Student: What is the target, and where is the site?

Tutor: It is the Arf-GAP domain of human Arf-GAP with coiled-coil, ANK repeat and PH domain-containing protein 2. The site is mainly helices and loops.

Student: The target reads: ESALQRVQCIPGNASCCDCGLADPRWASINLGITLCIECSGIHRSLGVHFSKVRSLTLDTWEPELLKLMCELGNDVINRVYEANVEKMGIKKPQPGQRQEKEAYIRAKYVERKFVDKYSISL

The starting binder, a nanobody, reads: EVQLLESGGGEVQPGGSLRLSCAASGFTLKYQIMSWYRQAPGKQREWVSTIILEYIIFYAESVKGRFTISRDNAKNTLYLQMSSLRAEDTAVYYCAKTSSPPFSLERPEGDYWGQGTLVTVKP

Backbone model:
């Protein structure tokens, strides 16, 4: 079974973690999420300390990392990184809204603006 | 063959510091969901802290700001740096590996456990 098939079947992973575009074929291996190609490019611009992008179709995967990707997933990770999005009235960007996606992704992962204050320690 | 071996426990005065270690063997710690738990005499096991991947770290409210979880992937070792210790921190501390994220603080999720290391904070 391919890495793509295994990872996409996890709840939440059939859509991009950040914009909801169907059939994401990229991943961030230090965040445990799946991403569409445009969001993956934005993640690359954040730097490897924030997001390490890998292809689900073109790269090889260590078995232990693949297991962990299957234990995490977009739904799990967004409980941390999008914990306060609804409370703050923040609208998640849609596919195709590149500028909005870039601002959202930086706010989400670099500035951690939407994180519950008790969930992540720096 | 999976083993978790805690160390670093001992007696300390209130306000003191200790660093607990958990040496892992039989698996690569880097790719695991790793947690510290503690159990005081006569009480239920209590979640303390969790680290997932490089970046996702959780703390129980009672220890936030005083305890720091970390790991050294080269040594395959998990750490808990404890400072500003209080009498209520007295417990046996356990290192745990789980296959699921700890999103319910009411349900401890340990698949593999160490044997524990005792921390005593003197009155």
């Amino acid at each position: 079974e391919s890495a793509l098939q295994r990872v996409q079947c996890i709840p939440g992973n059939a859509s991009c973690c950040d914009c909801g575009l169907a059939d994401p074929r990229w991943a961030s291996i230090n965040l445990g999420i799946t991403l569409c190609i445009e969001c993956s490019g934005i993640h690359r611009s954040l730097g490897v300390h924030f997001s390490k992008v890998r292809s689900l179709t073109l790269d090889t995967w260590e078995p232990e990392l693949l297991k962990l990707m299957c234990e995490l997933g977009n739904d799990v990770i967004n409980r941390v990184y999008e914990a306060n999005v609804e409370k703050m009235g923040i609208k998640k960007p849609q596919p195709g809204q590149r500028q909005e996606k870039e601002a959202y992704i930086r706010a989400k992962y670099v500035e951690r603006k939407f994180v519950d204050k008790y969930s992540i320690s720096l | 063959e999976v083993q978790l071996l805690e160390s670093g426990g001992g007696e300390v005065q209130p306000g003191g510091s200790l660093r607990l270690s958990c040496a892992a063997s039989g698996f690569t710690l880097k790719y695991q969901i790793m947690s510290w738990y503690r159990q005081a005499p006569g009480k239920q096991r209590e979640w303390v802290s969790t680290i997932i991947l490089e970046y996702i770290i959780f703390y129980a409210e009672s220890v936030k700001g005083r305890f720091t979880i970390s790991r050294d992937n080269a040594k395959n070792t998990l750490y808990l740096q404890m400072s500003s210790l209080r009498a209520e921190d007295t417990a046996v501390y356990y290192c745990a590996k789980t296959s699921s994220p700890p999103f319910s603080l009411e349900r401890p999720e340990g698949d593999y456990w160490g044997q524990g290391t005792l921390v005593t904070v003197k009155p």

Tutor: Numbering is sequential along each chain, not by an antibody scheme. All structures and effects on binding here are computed predictions, not laboratory measurements.

Student: What does S100L+F103R do in the binder's CDR3?

Tutor: The start has no reliable placement, so the old contacts are unknown. This variant is superior by the score and becomes the working design. Leu100 grazes target Leu72, and Arg103 grazes target Pro11, Val76 and Arg79, too lightly to explain the gain.

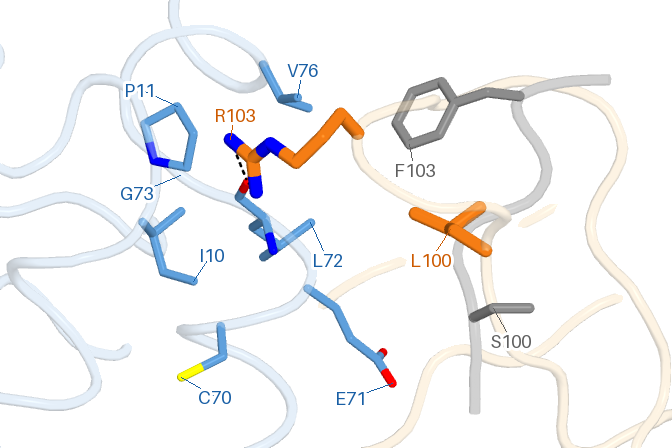
S100L+F103R near target Pro11, Leu72 and Val76, with the old binder overlaid on the new pose, old side chains gray, new ones orange and target residues blue. Dashes in these pictures mark polar contacts in a single prediction; the description keeps to bonds found in a majority of the models.

Student: And R103Y+L105V?

Tutor: Arg103 has those light contacts, and Leu105 rests on target Val76. The score is essentially level, so neither mutation is kept. Tyr103 lies against target Ile10 and Pro11, and Val105 against target Val76 and Arg79, but the added packing brings no net benefit.

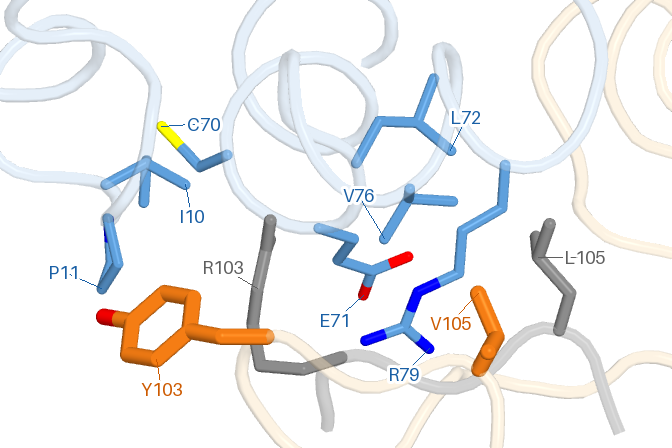
R103Y+L105V beside target Ile10, Pro11, Val76 and Arg79.

Student: What about I57L+R103K?

Tutor: Ile57, in CDR2, leans on target Ser121, and Arg103 is as before. Again the variant roughly ties and is dropped. Leu57 forms backbone hydrogen bonds with target Ser119 and packs along that loop, while Lys103 finds no lasting partner.

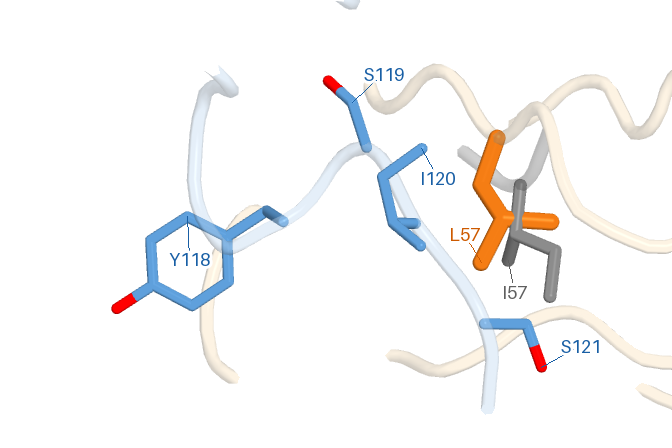
I57L along target Tyr118 to Ser121.

Student: And Q32N+I57L?

Tutor: Gln32, in CDR1, only brushes target Glu64, and Ile57 still meets target Ser121. By the score this is far superior, and both mutations stay. Binder Asn32 and Thr28 now hydrogen-bond to that glutamate, while Leu57 merely skims the target loop. The shorter amide may let CDR1 settle around the carboxylate, though neither mutation is tested alone.

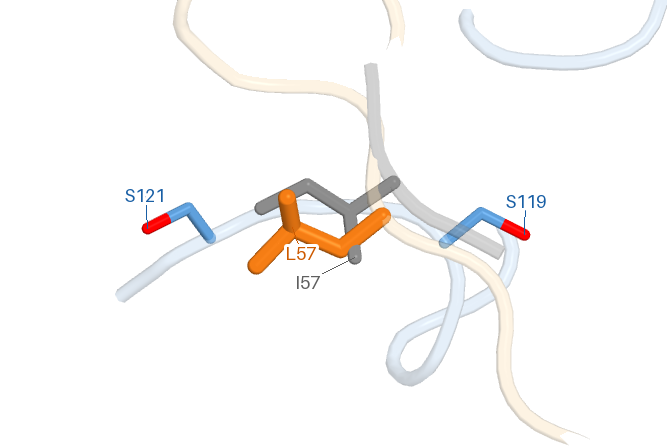
I57L beside target Ser119 and Ser121.

Student: How does T28Y+R103E fare?

Tutor: Thr28 holds target Glu64 through backbone and side chain, and Arg103 brushes target Arg79. The variant is far inferior and is discarded. Neither new residue keeps a contact, the binder shifts, and Asn32 loses its bond. Losing threonine's small hydrogen-bonding side chain or reversing the charge could each be responsible.

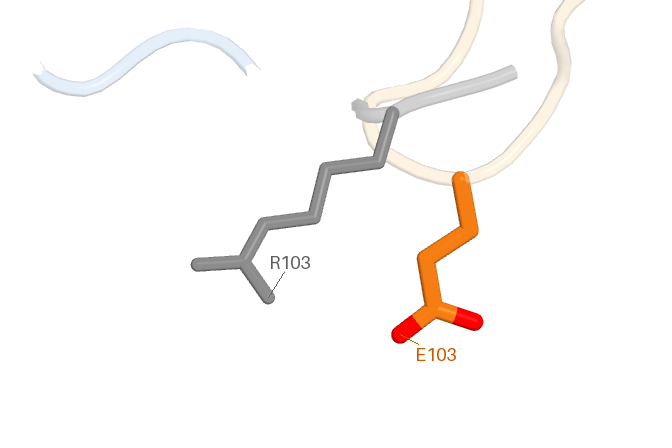
R103E, with the old binder overlaid on the new pose and no target residue close enough to draw.

Student: What of S99R+G110A?

Tutor: In CDR3, Ser99 grazes target Glu71 and Gly110 has no stable contact. Slightly superior by the score, this becomes the working design. The new residues touch no more than the old, though binder Glu54 now meets target Asn30. The contacts give no clear cause.

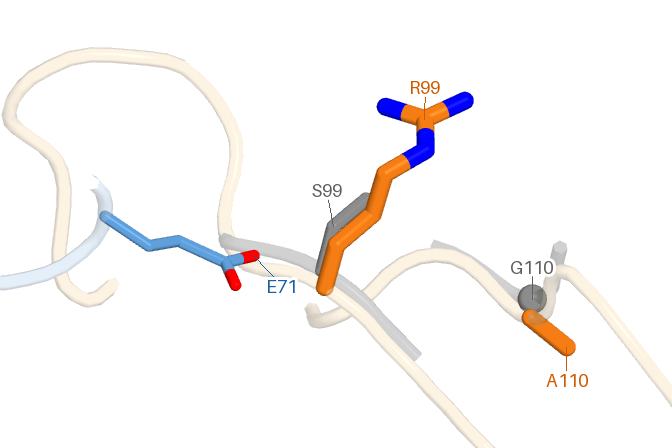
S99R+G110A with target Glu71.

Student: And E54D+Y55A, in CDR2?

Tutor: Glu54 lies against target Asn30 and forms a salt bridge with target Lys52. Tyr55 bonds to the backbone of target His49 and rests on target Arg112. The result is inferior, so the working design stands. Ala55's backbone bonds to target Tyr81, but Asp54 has no steady partner. The binder moves and CDR1 loses its bonds to target Glu64, a plausible cost.

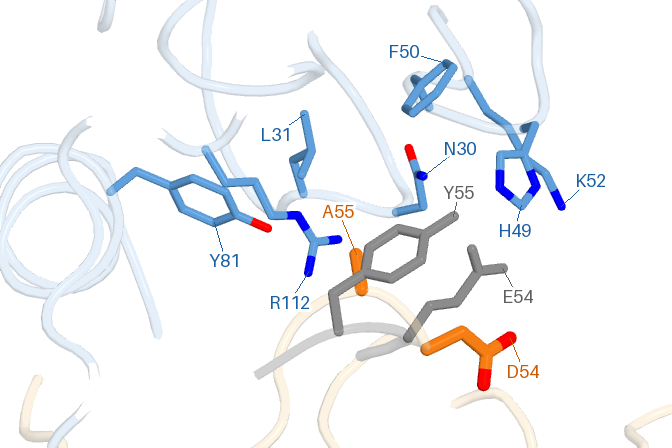
E54D+Y55A among target Asn30, His49, Lys52, Tyr81 and Arg112.

Student: What happens with L53W+Y55L?

Tutor: Leu53 nestles among target Asn30, Leu31, Leu68 and Leu72, and Tyr55 has the same partners as before. The score marks this as far inferior, and it is dropped. Trp53 and Leu55 bond to the target backbone at Ile29 and Ser121 respectively, but binder Thr28 and Tyr31 lose hydrogen bonds. Perhaps the bulky indole disturbs how CDR1 sits.

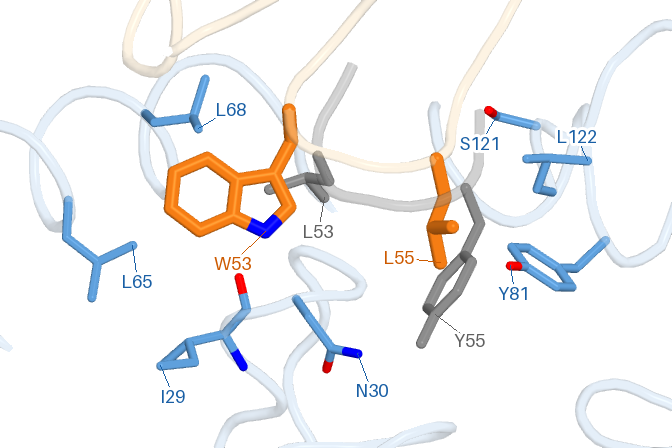
L53W+Y55L near target Ile29, Asn30, Leu68 and Ser121.

Student: And K30E+E54D+Y55A+T98S?

Tutor: Lys30 skims target Leu68, Thr98 skims target Glu71, and Glu54 and Tyr55 are as described. This variant is superior, and all four mutations carry forward. Asp54 grips target Asn30 through backbone and side chain, while Ala55 packs against target Leu31 and bonds to target Tyr81. Ser98 has no lasting contact. Since the CDR2 pair alone is inferior, K30E, T98S or both must change its effect, possibly through Glu30's faint contact with positively charged target Lys52.

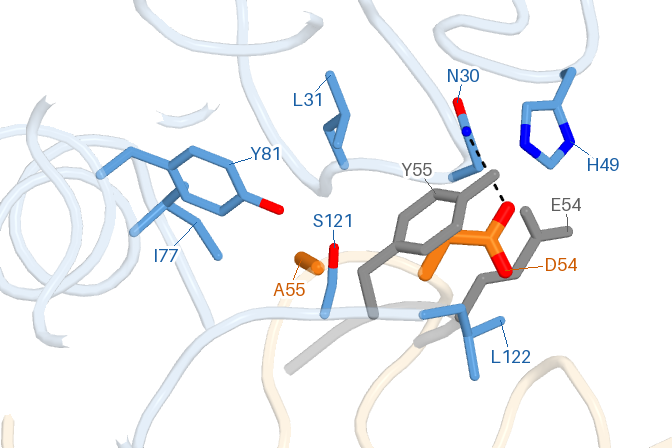
E54D+Y55A beside target Asn30, Leu31 and Tyr81.

Student: What does L29V+F58L do?

Tutor: Leu29 has no regular partner, and Phe58 only grazes target Ser119. The pair is slightly superior and is kept. Neither new residue engages the target, leaving the gain unexplained.

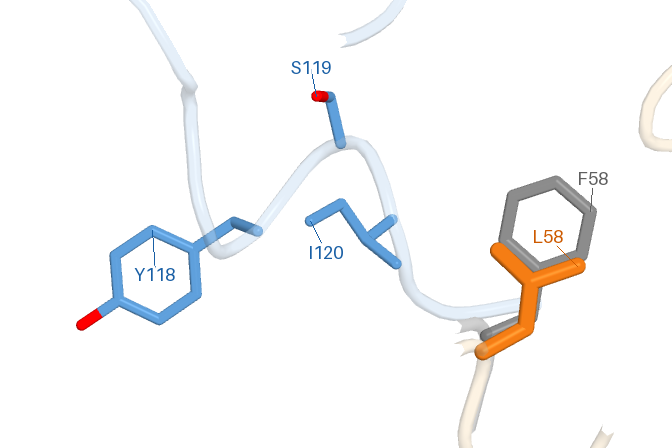
F58L near target Tyr118, Ser119 and Ile120.

Student: How about Y31L+D54L?

Tutor: Tyr31 hydrogen-bonds to target Glu62 and lies against target Glu64 and Leu65, while Asp54 holds target Asn30. Far inferior by the score, the variant is set aside. The binder shifts, Leu31 meets target Leu68, Leu54 hardly engages, and the bonds to target Glu64 vanish. Leucine side chains cannot hydrogen-bond, which probably undermines these polar anchors.

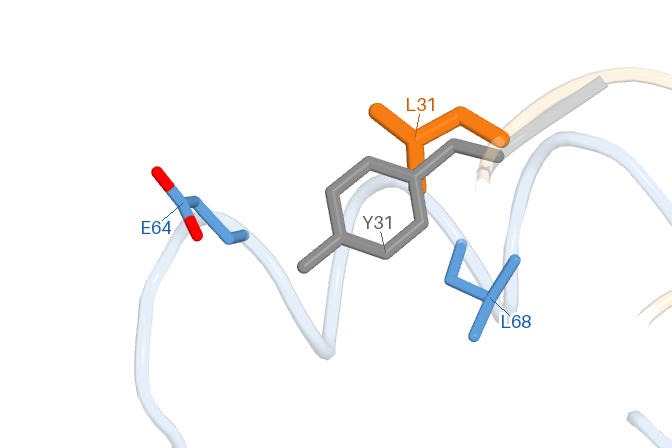
Y31L near target Glu64 and Leu68, with the old binder overlaid on the new pose.

Student: And L53G+P101K+P102R+P108I?

Tutor: Leu53 sits against target Asn30 and Leu68, and the three CDR3 prolines have no steady contacts. The score is about unchanged, so nothing is adopted. Gly53 only brushes target Asn30, and the other replacements stay unengaged. A new salt bridge from binder Glu30 to target Lys52 may help offset the lost packing.

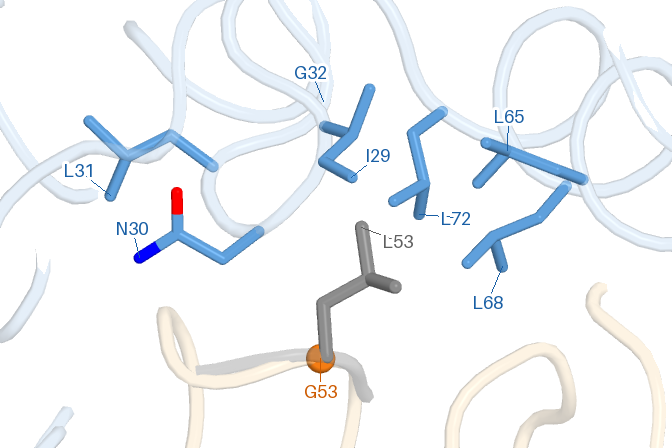
L53G among target Asn30, Leu31, Leu68 and Leu72.

Student: What about A55G+R107S?

Tutor: Ala55 contacts target Leu31 and Tyr81, while Arg107 has no stable partner. This proves far inferior and is not kept. Gly55 makes only glancing contacts, and binder Tyr31 loses its bond to target Glu62. Removing the methyl group may cost packing and loosen CDR2, although R107S could contribute.

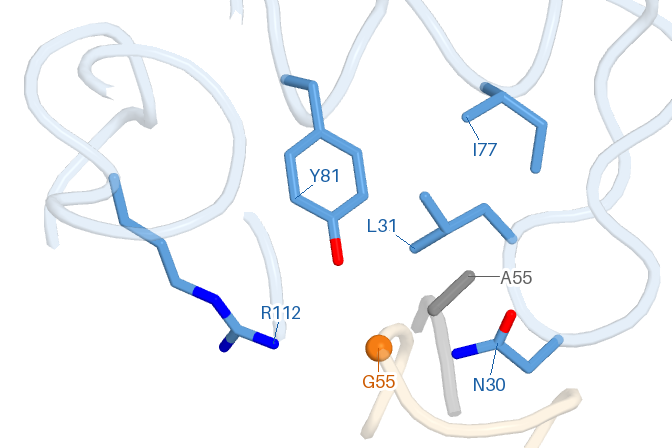
A55G near target Leu31, Ile77 and Tyr81.

Student: And P101K+P102K?

Tutor: Neither proline holds the target. The variant is superior by the score and becomes the working design. The lysines make no steady contact either, but binder Ile33 and Leu100 engage target Glu71, and Ala55 gains a backbone bond to target Asn30. Replacing rigid prolines may let CDR3 settle differently.

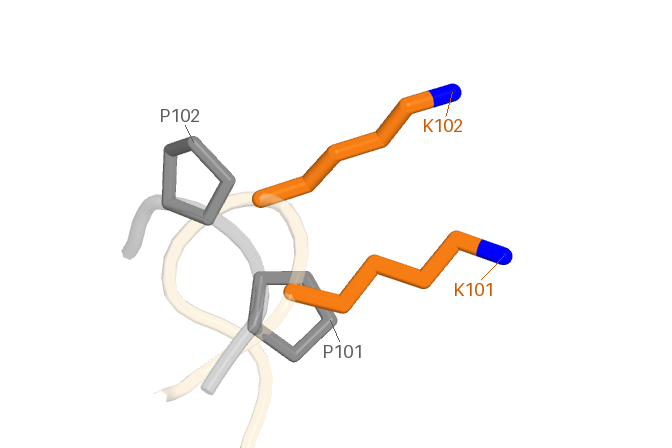
P101K+P102K, with no target residue close enough to draw.

Student: What does D54E+R103G do?

Tutor: Asp54 holds target Asn30. Arg103 by now packs against target Ile10 and Val76 and bonds to the backbone of target Cys70, Glu71 and Leu72. The score is inferior, so both mutations are dropped. Glu54 keeps aspartate's contacts, but Ala55 loses its bond to target Asn30, and Gly103 makes just a backbone bond to target Arg79. Losing arginine's hydrogen-bond donors is a likely cause, though the longer acid may also matter.

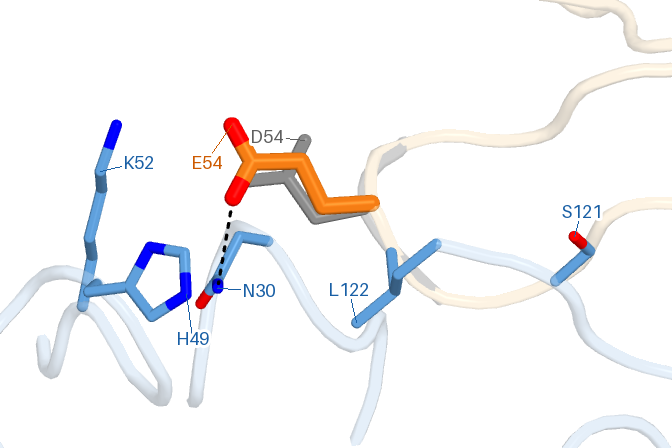
D54E beside target Asn30 and Lys52.

Student: Which design is best overall?

Tutor: The one that adds P101K+P102K, which is far superior to the start by the score and has a confidently predicted interface: EVQLLESGGGEVQPGGSLRLSCAASGFTVEYNIMSWYRQAPGKQREWVSTIILDAILLYAESVKGRFTISRDNAKNTLYLQMSSLRAEDTAVYYCAKSRLKKRSLERPEADYWGQGTLVTVKP

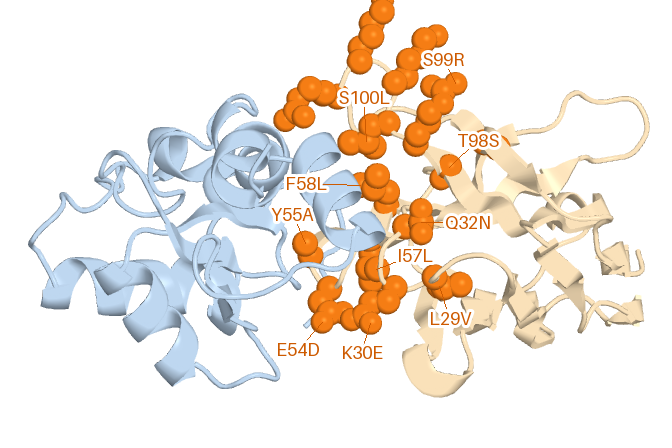
The whole final complex, with the target pale blue, the binder pale orange and side chains that differ from the start as orange spheres.

Student: So what does this target want from a binder?

Tutor: The predictions favor neutral hydrogen-bond donors in CDR1: Thr28 and Asn32 for target Glu64, and Tyr31 for target Glu62. In CDR2 they favor short Asp54 and small Ala55 against target Asn30, Leu31 and Tyr81, when accompanied by K30E+T98S. Aliphatic binder residues Ile33, Ile52, Leu53, Ile56, Leu57 and Leu105 cover the target's Leu68, Leu72, Val76, Ile77, Val80 and Ile120. In CDR3 they favor Arg103 reaching the target backbone, with lysines rather than prolines just before it.

They disfavor variants that strip the polar anchors, put tryptophan at binder position 53 or glycine at 55, or place glutamate or glycine at 103, though each warning comes from mutations made in pairs.